Mutations in a Minibinder Against a Putative Immunity Protein

The target was a putative immunity protein from Micrococcales.

Target sequence: MPILPRERDPRLITIRRGGTLTDEHHVLLARWALTCAEHVLPLFARESDDDRPAEALRVGHAWTRSEATMRDAHNAAFQANAAGRGLSDPARFAALSAGQAVAVA

Starting binder sequence: MPPPASPEEQARFDRLFRRQQELIAAIEADGGPGIARRLLRVLENHRRIFRRDPEALDLEALERLFDEAVREFERS

In silico complex, binder last:
Amino acid sequence: MPILPRERDPRLITIRRGGTLTDEHHVLLARWALTCAEHVLPLFARESDDDRPAEALRVGHAWTRSEATMRDAHNAAFQANAAGRGLSDPARFAALSAGQAVAVA
Amino acid sequence: MPPPASPEEQARFDRLFRRQQELIAAIEADGGPGIARRLLRVLENHRRIFRRDPEALDLEALERLFDEAVREFERS
């Protein structure tokens, strides 16, 4: 999709309705963030056996299904961020991405 | 030391990143600034990874993930 003026794309009008995002859109954005973070998770796994980033992604997906709370998701985000300490930049960025993605909840 | 991205790969990444930023800007304007900030941080980490090792990212896969997200918004 090219970069378009918003006034010419009725689908973006839904996103720009003003006010708080809908619960459905919130879940869709969380799912997108989680899948983006999953894309780079192997970079972390190559350097560490720590399960916290992968667990955070599992918790994030559970939240999108109403099987975990926002508190669970944000706690998992804190743990994923901590898991990247002391690692090389690619692995650290992957852990931080898992943390940011699950914190979308 | 991984090789740098080809000009084609760099352009493809830059185009994807710009499209993603435009979606996130619309989200921020619609009352989701905390969500927008977190999404940007995930994508900035992709940019940092791409800069150091372009082969670490599968641009086609990331484009598909983005296109799927847009399609899901179109349906809701």

All structures and binding effects described here were computed, not measured.

1. The binder mutations L to I at position 39 and L to D at position 57 severely compromised predicted affinity. In helix 2, L39 had rested against target L29, W32 and A33; isoleucine lost A33. The loop aspartate lay against target V40, which leucine had only grazed. A charge beside a nonpolar side chain may have been costly, as may the altered branching at 39. The starting design remained the template, the best design so far.

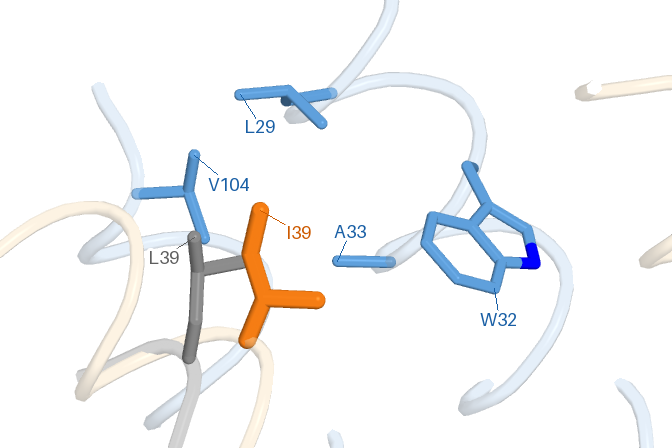
L to I at position 39 with target L29, W32, A33 and V104; the old side chain is gray, the new one orange and target residues blue. Here and below, any dashes link polar atoms that lie close in one sampled model; the discussion ignores those that don't recur across predictions.

2. D to N at position 30 and R to A at position 38 were evaluated together, and the predicted effect on binding was neutral. Residue 30, in helix 1, exchanged a hydrogen bond to the backbone of target R16 for contact with target G19. Alanine at 38 gave up hydrogen bonds to target Q100 and A103 but still touched target V104. These polar links appeared dispensable, and the template was unchanged.

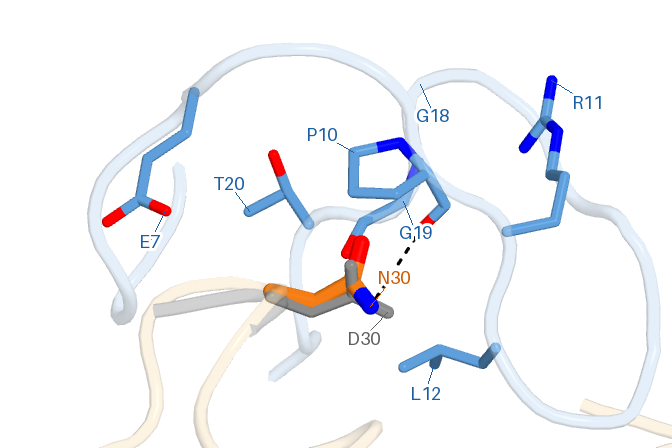
D to N at position 30, with target residues including G18, G19 and T20.

3. R to S at position 52 with F to Q at position 73 was a probable wash in the prediction. Serine lost the salt bridge to target D89. In helix 3, glutamine only brushed target L28, whereas phenylalanine had met target I15, H25 and L29. The contacts did not explain why these losses were tolerated. Neither mutation was kept.

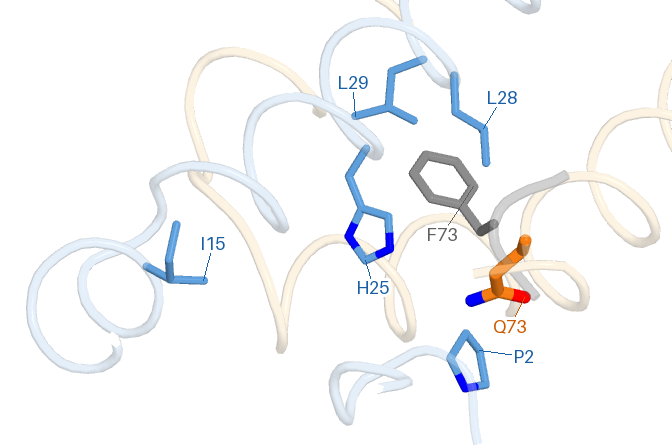
F to Q at position 73, with target I15, H25, L28 and L29.

4. For A to P at position 29 and L to N at position 57, the computed outcome was a large loss, and the template stood. Both positions stayed at the fringe of the interface, but binder H46 switched its hydrogen bond from target C36 to target S97, and binder N45 lost its bond to that serine. Proline, lacking a backbone amide hydrogen, may have disturbed helix 1, or the loop may have needed its hydrophobic leucine.

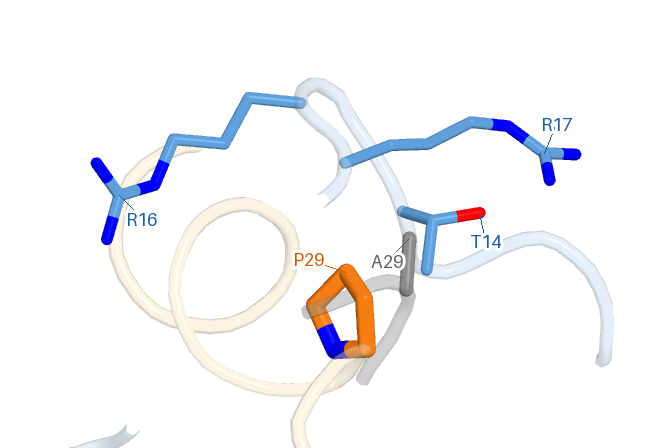
A to P at position 29, with target T14, R16 and R17.

5. With Q to F at position 20 and D to N at position 30, predicted affinity declined sharply from the template, and both were discarded. Phenylalanine met target W32 as glutamine had, but binder L43 lost that tryptophan, and residue 30 lost its hydrogen bond to target R16. Since asparagine had been tolerated in design 2, suspicion fell on the rigid ring at 20, which may have crowded the residues around target W32.

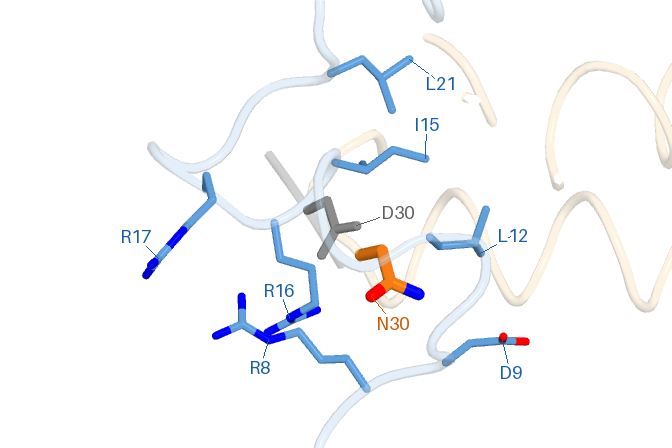
D to N at position 30, with target residues including I15, R16 and L21.

6. A to E at position 29 and L to Y at position 57 were expected to weaken the complex. Glutamate found no lasting partner, while tyrosine settled against target V40. Along helix 2, binder I35, L39 and N45 lost contacts with target L29, A33 and S97, respectively, although other contacts formed. That rearrangement may have mattered, but neither mutation could be blamed alone, and neither was retained.

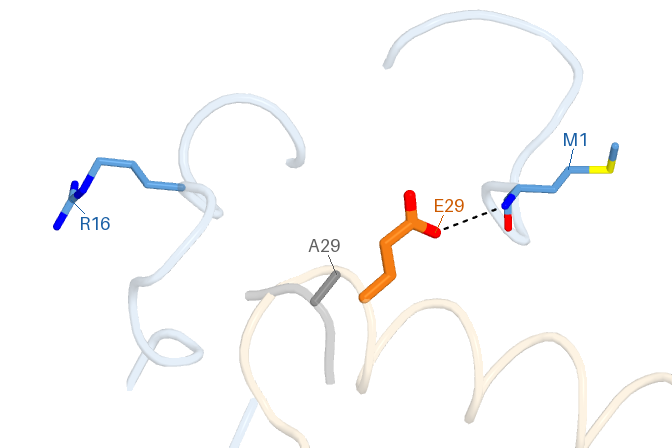
A to E at position 29, with target M1 and R16.

7. I to V at position 27 and N to L at position 45 improved predicted affinity. Valine preserved the contact between helix 1 and target L29. In helix 2, asparagine had touched target F93 and hydrogen-bonded to target S97; leucine instead lay against target F93, L96 and S97. A nonpolar side chain plausibly suited this largely hydrophobic patch better than an amide, although the mutations were not tested separately. This design became the template.

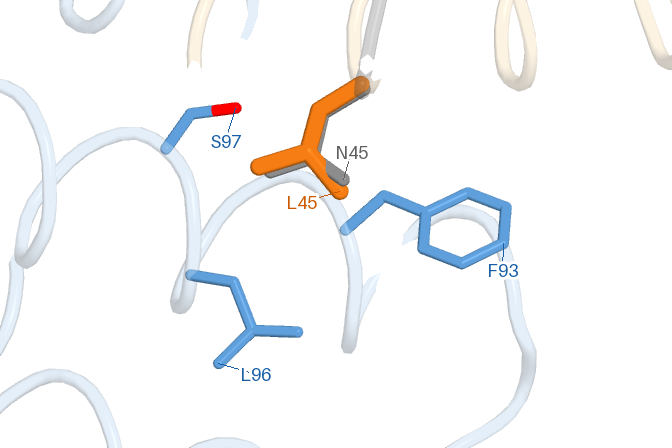
N to L at position 45, with target F93, L96 and S97.

8. H to L at position 46 and L to I at position 57 were assessed as neutral for modelled binding. Leucine kept the histidine's contacts with target C36 and V40 without its hydrogen bond to the cysteine's backbone, suggesting that filling the space mattered more than the bond. Isoleucine at 57 still only skimmed target H39 and V40. The template was retained.

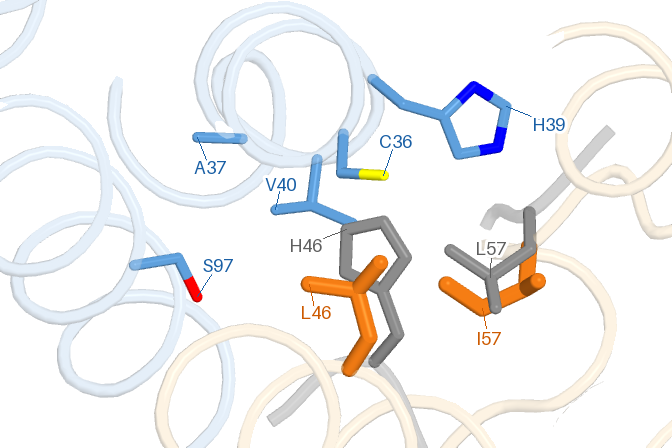
H to L at position 46 and L to I at position 57, with target C36, H39 and V40.

9. A to V at position 69 with F to Y at position 73 was a probable improvement, as computed. Both lay in helix 3. Valine added target L28 to the alanine's contact with target W32. Tyrosine reached target L21 and L28 as well as H25 and L29, the phenylalanine's partners in the template. The slightly larger side chains seemed to cover this leucine-rich surface more fully, though their shares were unresolved. Both were carried into the new template.

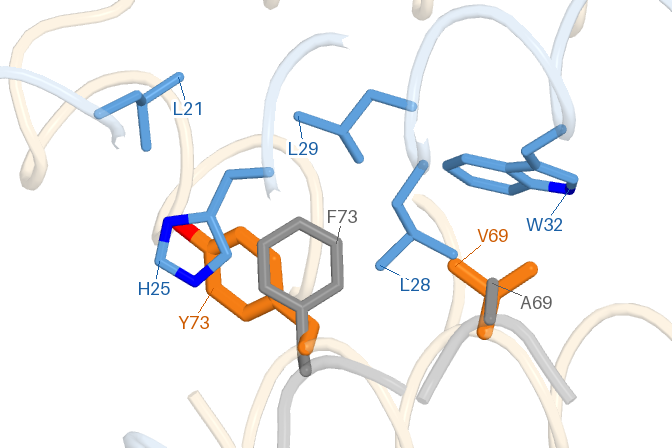
F to Y at position 73 and A to V at position 69, with target L21, H25, L28, L29 and W32.

10. The predicted outcome of L to A at position 57 and F to Y at position 66 was a large loss. The binder could not be placed reliably, so its new contacts were unknown. Previously, F66 had leaned on target W32 and L57 had grazed target H39 and V40. A hydroxyl in nonpolar surroundings or a loop deprived of bulk could have been responsible. Both mutations were dropped.

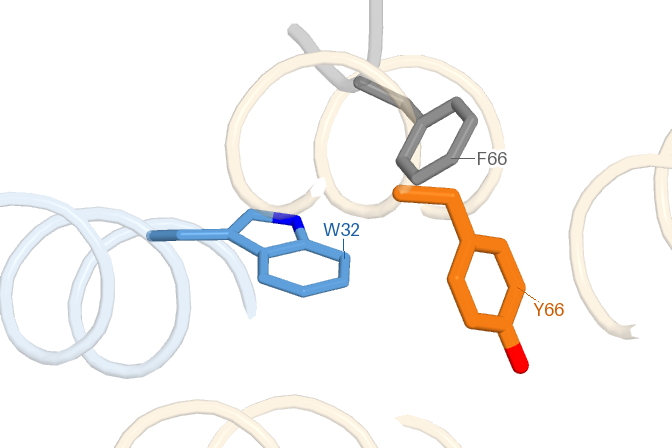
F to Y at position 66 with target W32, the variant overlaid on the template's pose.

11. With G to A at position 31 and R to E at position 52, predicted affinity scarcely departed from that of the template, which was kept. The loop alanine touched target L21, while binder D30 lost its backbone hydrogen bond to that leucine. Glutamate met target P90 and replaced the salt bridge to target D89 with a nearby like charge. As in design 3, the bridge seemed to contribute little.

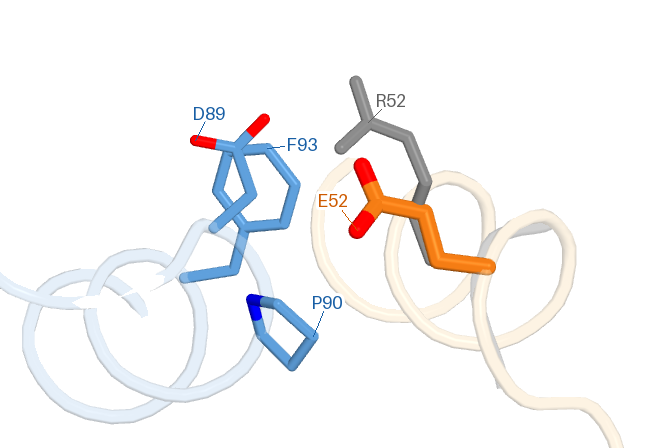
R to E at position 52, with target D89, P90 and F93.

12. A to V at position 61 and E to F at position 74 were expected to leave the complex about as stable as before. Valine gained contact with target H39, but binder L65, also in helix 3, lost target W32 and T35, perhaps offsetting the gain. Neither side chain at 74 engaged the target consistently. The template did not change.

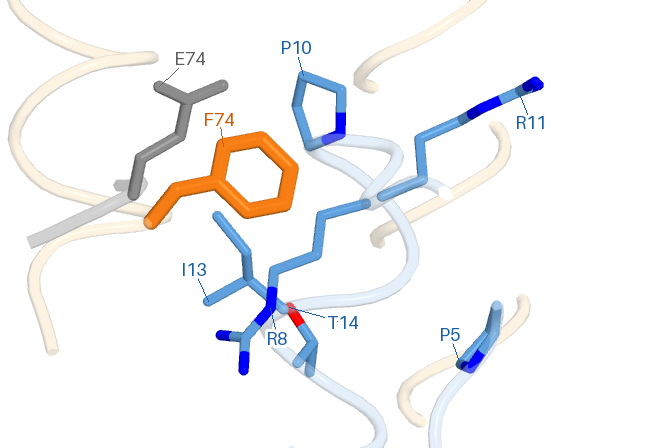
E to F at position 74, with target residues including P10, R11 and I13.

13. L to H at position 39 and L to Y at position 62 greatly compromised predicted affinity and were rejected. The binder shifted on the target: residue 39 left target L29 and W32 for target V40, and residue 62 lost target H39 without finding another partner. Polar histidine may have been unsuited to the leucine's hydrophobic site, although the bulkier tyrosine could also have driven the movement.

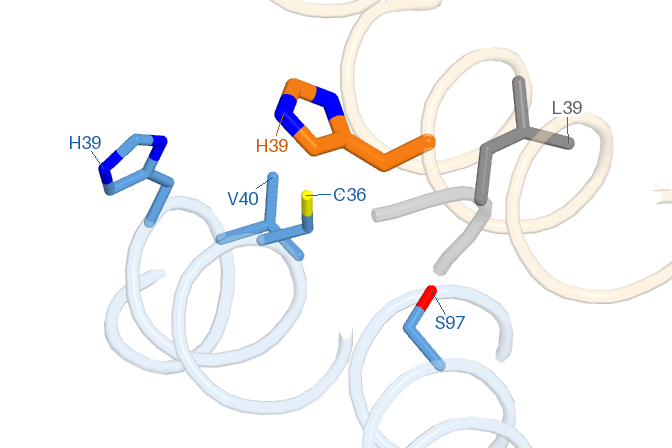
L to H at position 39 with target C36, H39, V40 and S97, the old binder overlaid on the new pose.

14. R to K at position 41 and D to L at position 58 were evaluated, and the prediction was neutral. Lysine, also long and positive, stayed against target Q100. Leucine added packing against target H39 and preserved the loop's hydrogen bond to it, presumably because that bond used the binder's backbone. Neither mutation was adopted.

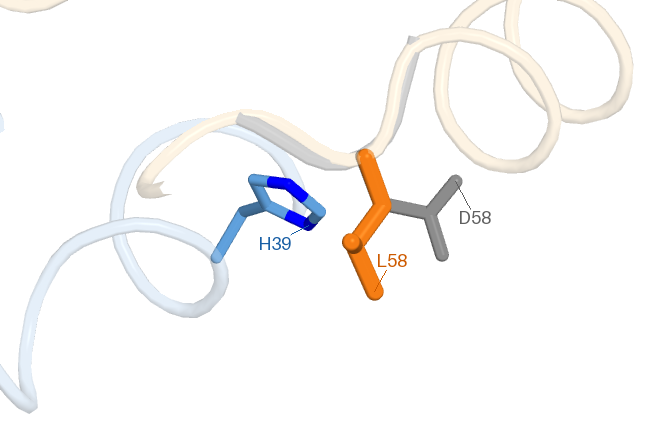
D to L at position 58, with target H39.

15. V to I at position 42 with F to W at position 66 was predicted to be a major impairment. Isoleucine added target A33 to the valine's contacts with target Q100 and A101, and tryptophan stayed against target W32. However, the binder shifted, and its D58 lost the backbone bond to target H39. One or both sites probably lacked room for extra bulk. The template stood.

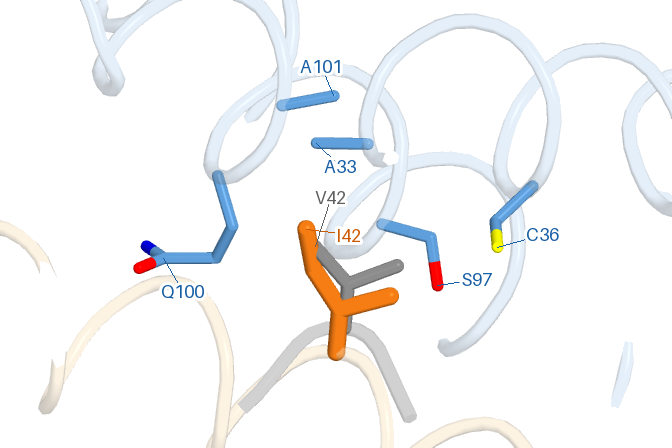
V to I at position 42, with target residues including A33, Q100 and A101.

16. For L to I at position 45 and A to Y at position 56, the computed outcome was essentially no change. Isoleucine held target F93, L96 and S97. The loop tyrosine kept target L43, reached target V40 and hydrogen-bonded to the backbone of target H39. Binder H46 and I49 meanwhile lost target V40 and F93, respectively, so gains and losses may have cancelled. Neither mutation was kept.

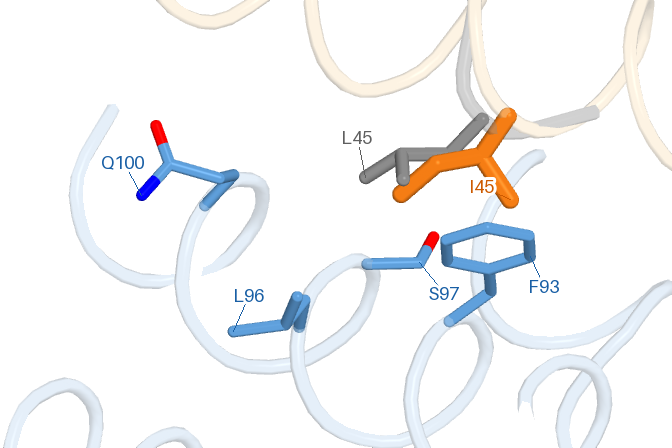
L to I at position 45, with target F93, L96, S97 and Q100.

17. With L to I at position 43 and L to M at position 65, predicted affinity stayed level with the template. Both new residues still met target W32, and methionine also retained target T35. These sites apparently accepted hydrophobic side chains of similar size but different shape. The template remained in place.

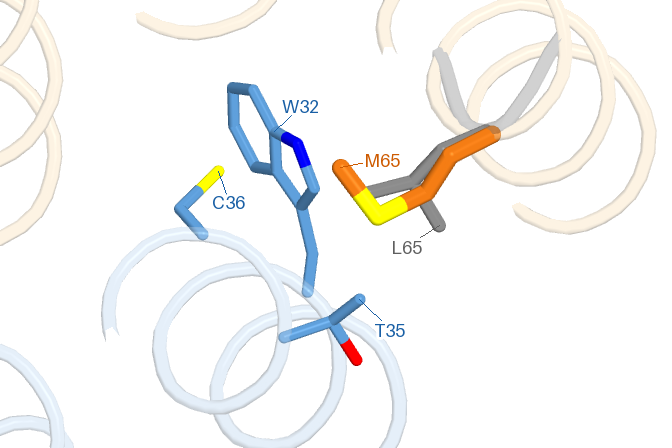
L to M at position 65, with target W32, T35 and C36.

18. L to F at position 57 and D to W at position 58 were expected to leave binding largely unchanged. Phenylalanine made fuller contact with target V40, tryptophan kept the backbone bond to target H39, and binder I49 lost target L43. The loop seemed to tolerate these rings without profiting from them, and neither was carried forward.

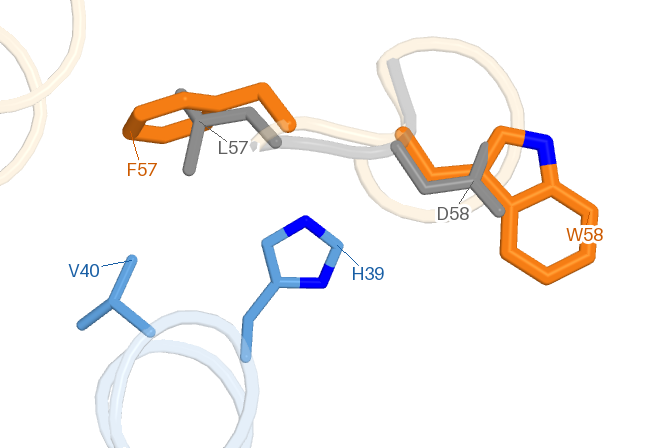
L to F at position 57 and D to W at position 58, with target H39 and V40.

19. L to F at position 45 and R to A at position 48 left predicted affinity practically unaltered. Phenylalanine covered target F93, L96 and S97 as leucine had, and alanine still touched target F93. Together with design 16, this suggested that hydrophobic character mattered more than exact shape at 45. The template was kept.

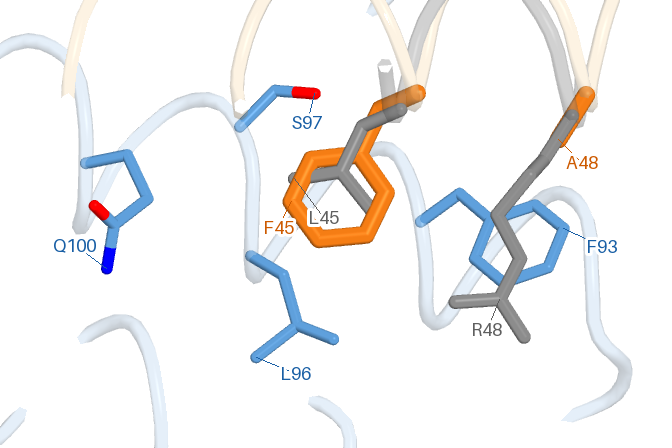
L to F at position 45 and R to A at position 48, with target F93, L96, S97 and Q100.

Design 9 was the best overall, carrying I to V at position 27, N to L at position 45, A to V at position 69 and F to Y at position 73. Its interface was modelled with confidence, and it was predicted to be far better than the starting design.

Final binder sequence: MPPPASPEEQARFDRLFRRQQELIAAVEADGGPGIARRLLRVLELHRRIFRRDPEALDLEALERLFDEVVREYERS

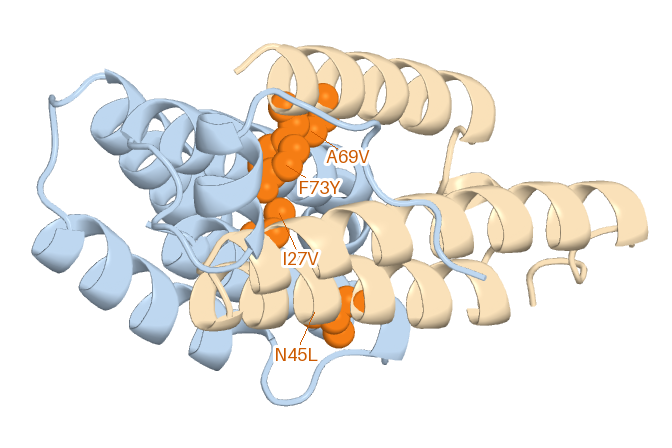
The final complex, with the target pale blue, the binder pale orange and side chains that differ from the start as orange spheres.

The predictions favored close hydrophobic coverage of this target. In the binder's helix 2, leucine, isoleucine or phenylalanine at 45 suited target F93 and L96. In helix 3, valine at 69 with tyrosine at 73 covered the surface formed by target L21, H25, L28, L29 and W32, and valine sufficed at 27 in helix 1. Binder L39, V42, L62 and F66 appeared best left alone, as did Q20 beside target W32: every design altering one of them fared far worse, although each carried a second mutation. Positions 43 and 65 accepted conservative hydrophobic replacements.

At binder position 57, the predictions favored a sizeable nonpolar residue, since designs with isoleucine or phenylalanine held level while those with aspartate, asparagine, tyrosine or alanine declined, again alongside other mutations. The side-chain hydrogen bonds at 38 and 46 and the salt bridge at 52 seemed replaceable. The changes to avoid, by these predictions, were added polarity or crowding in the already packed center around target W32, and possibly proline within helix 1.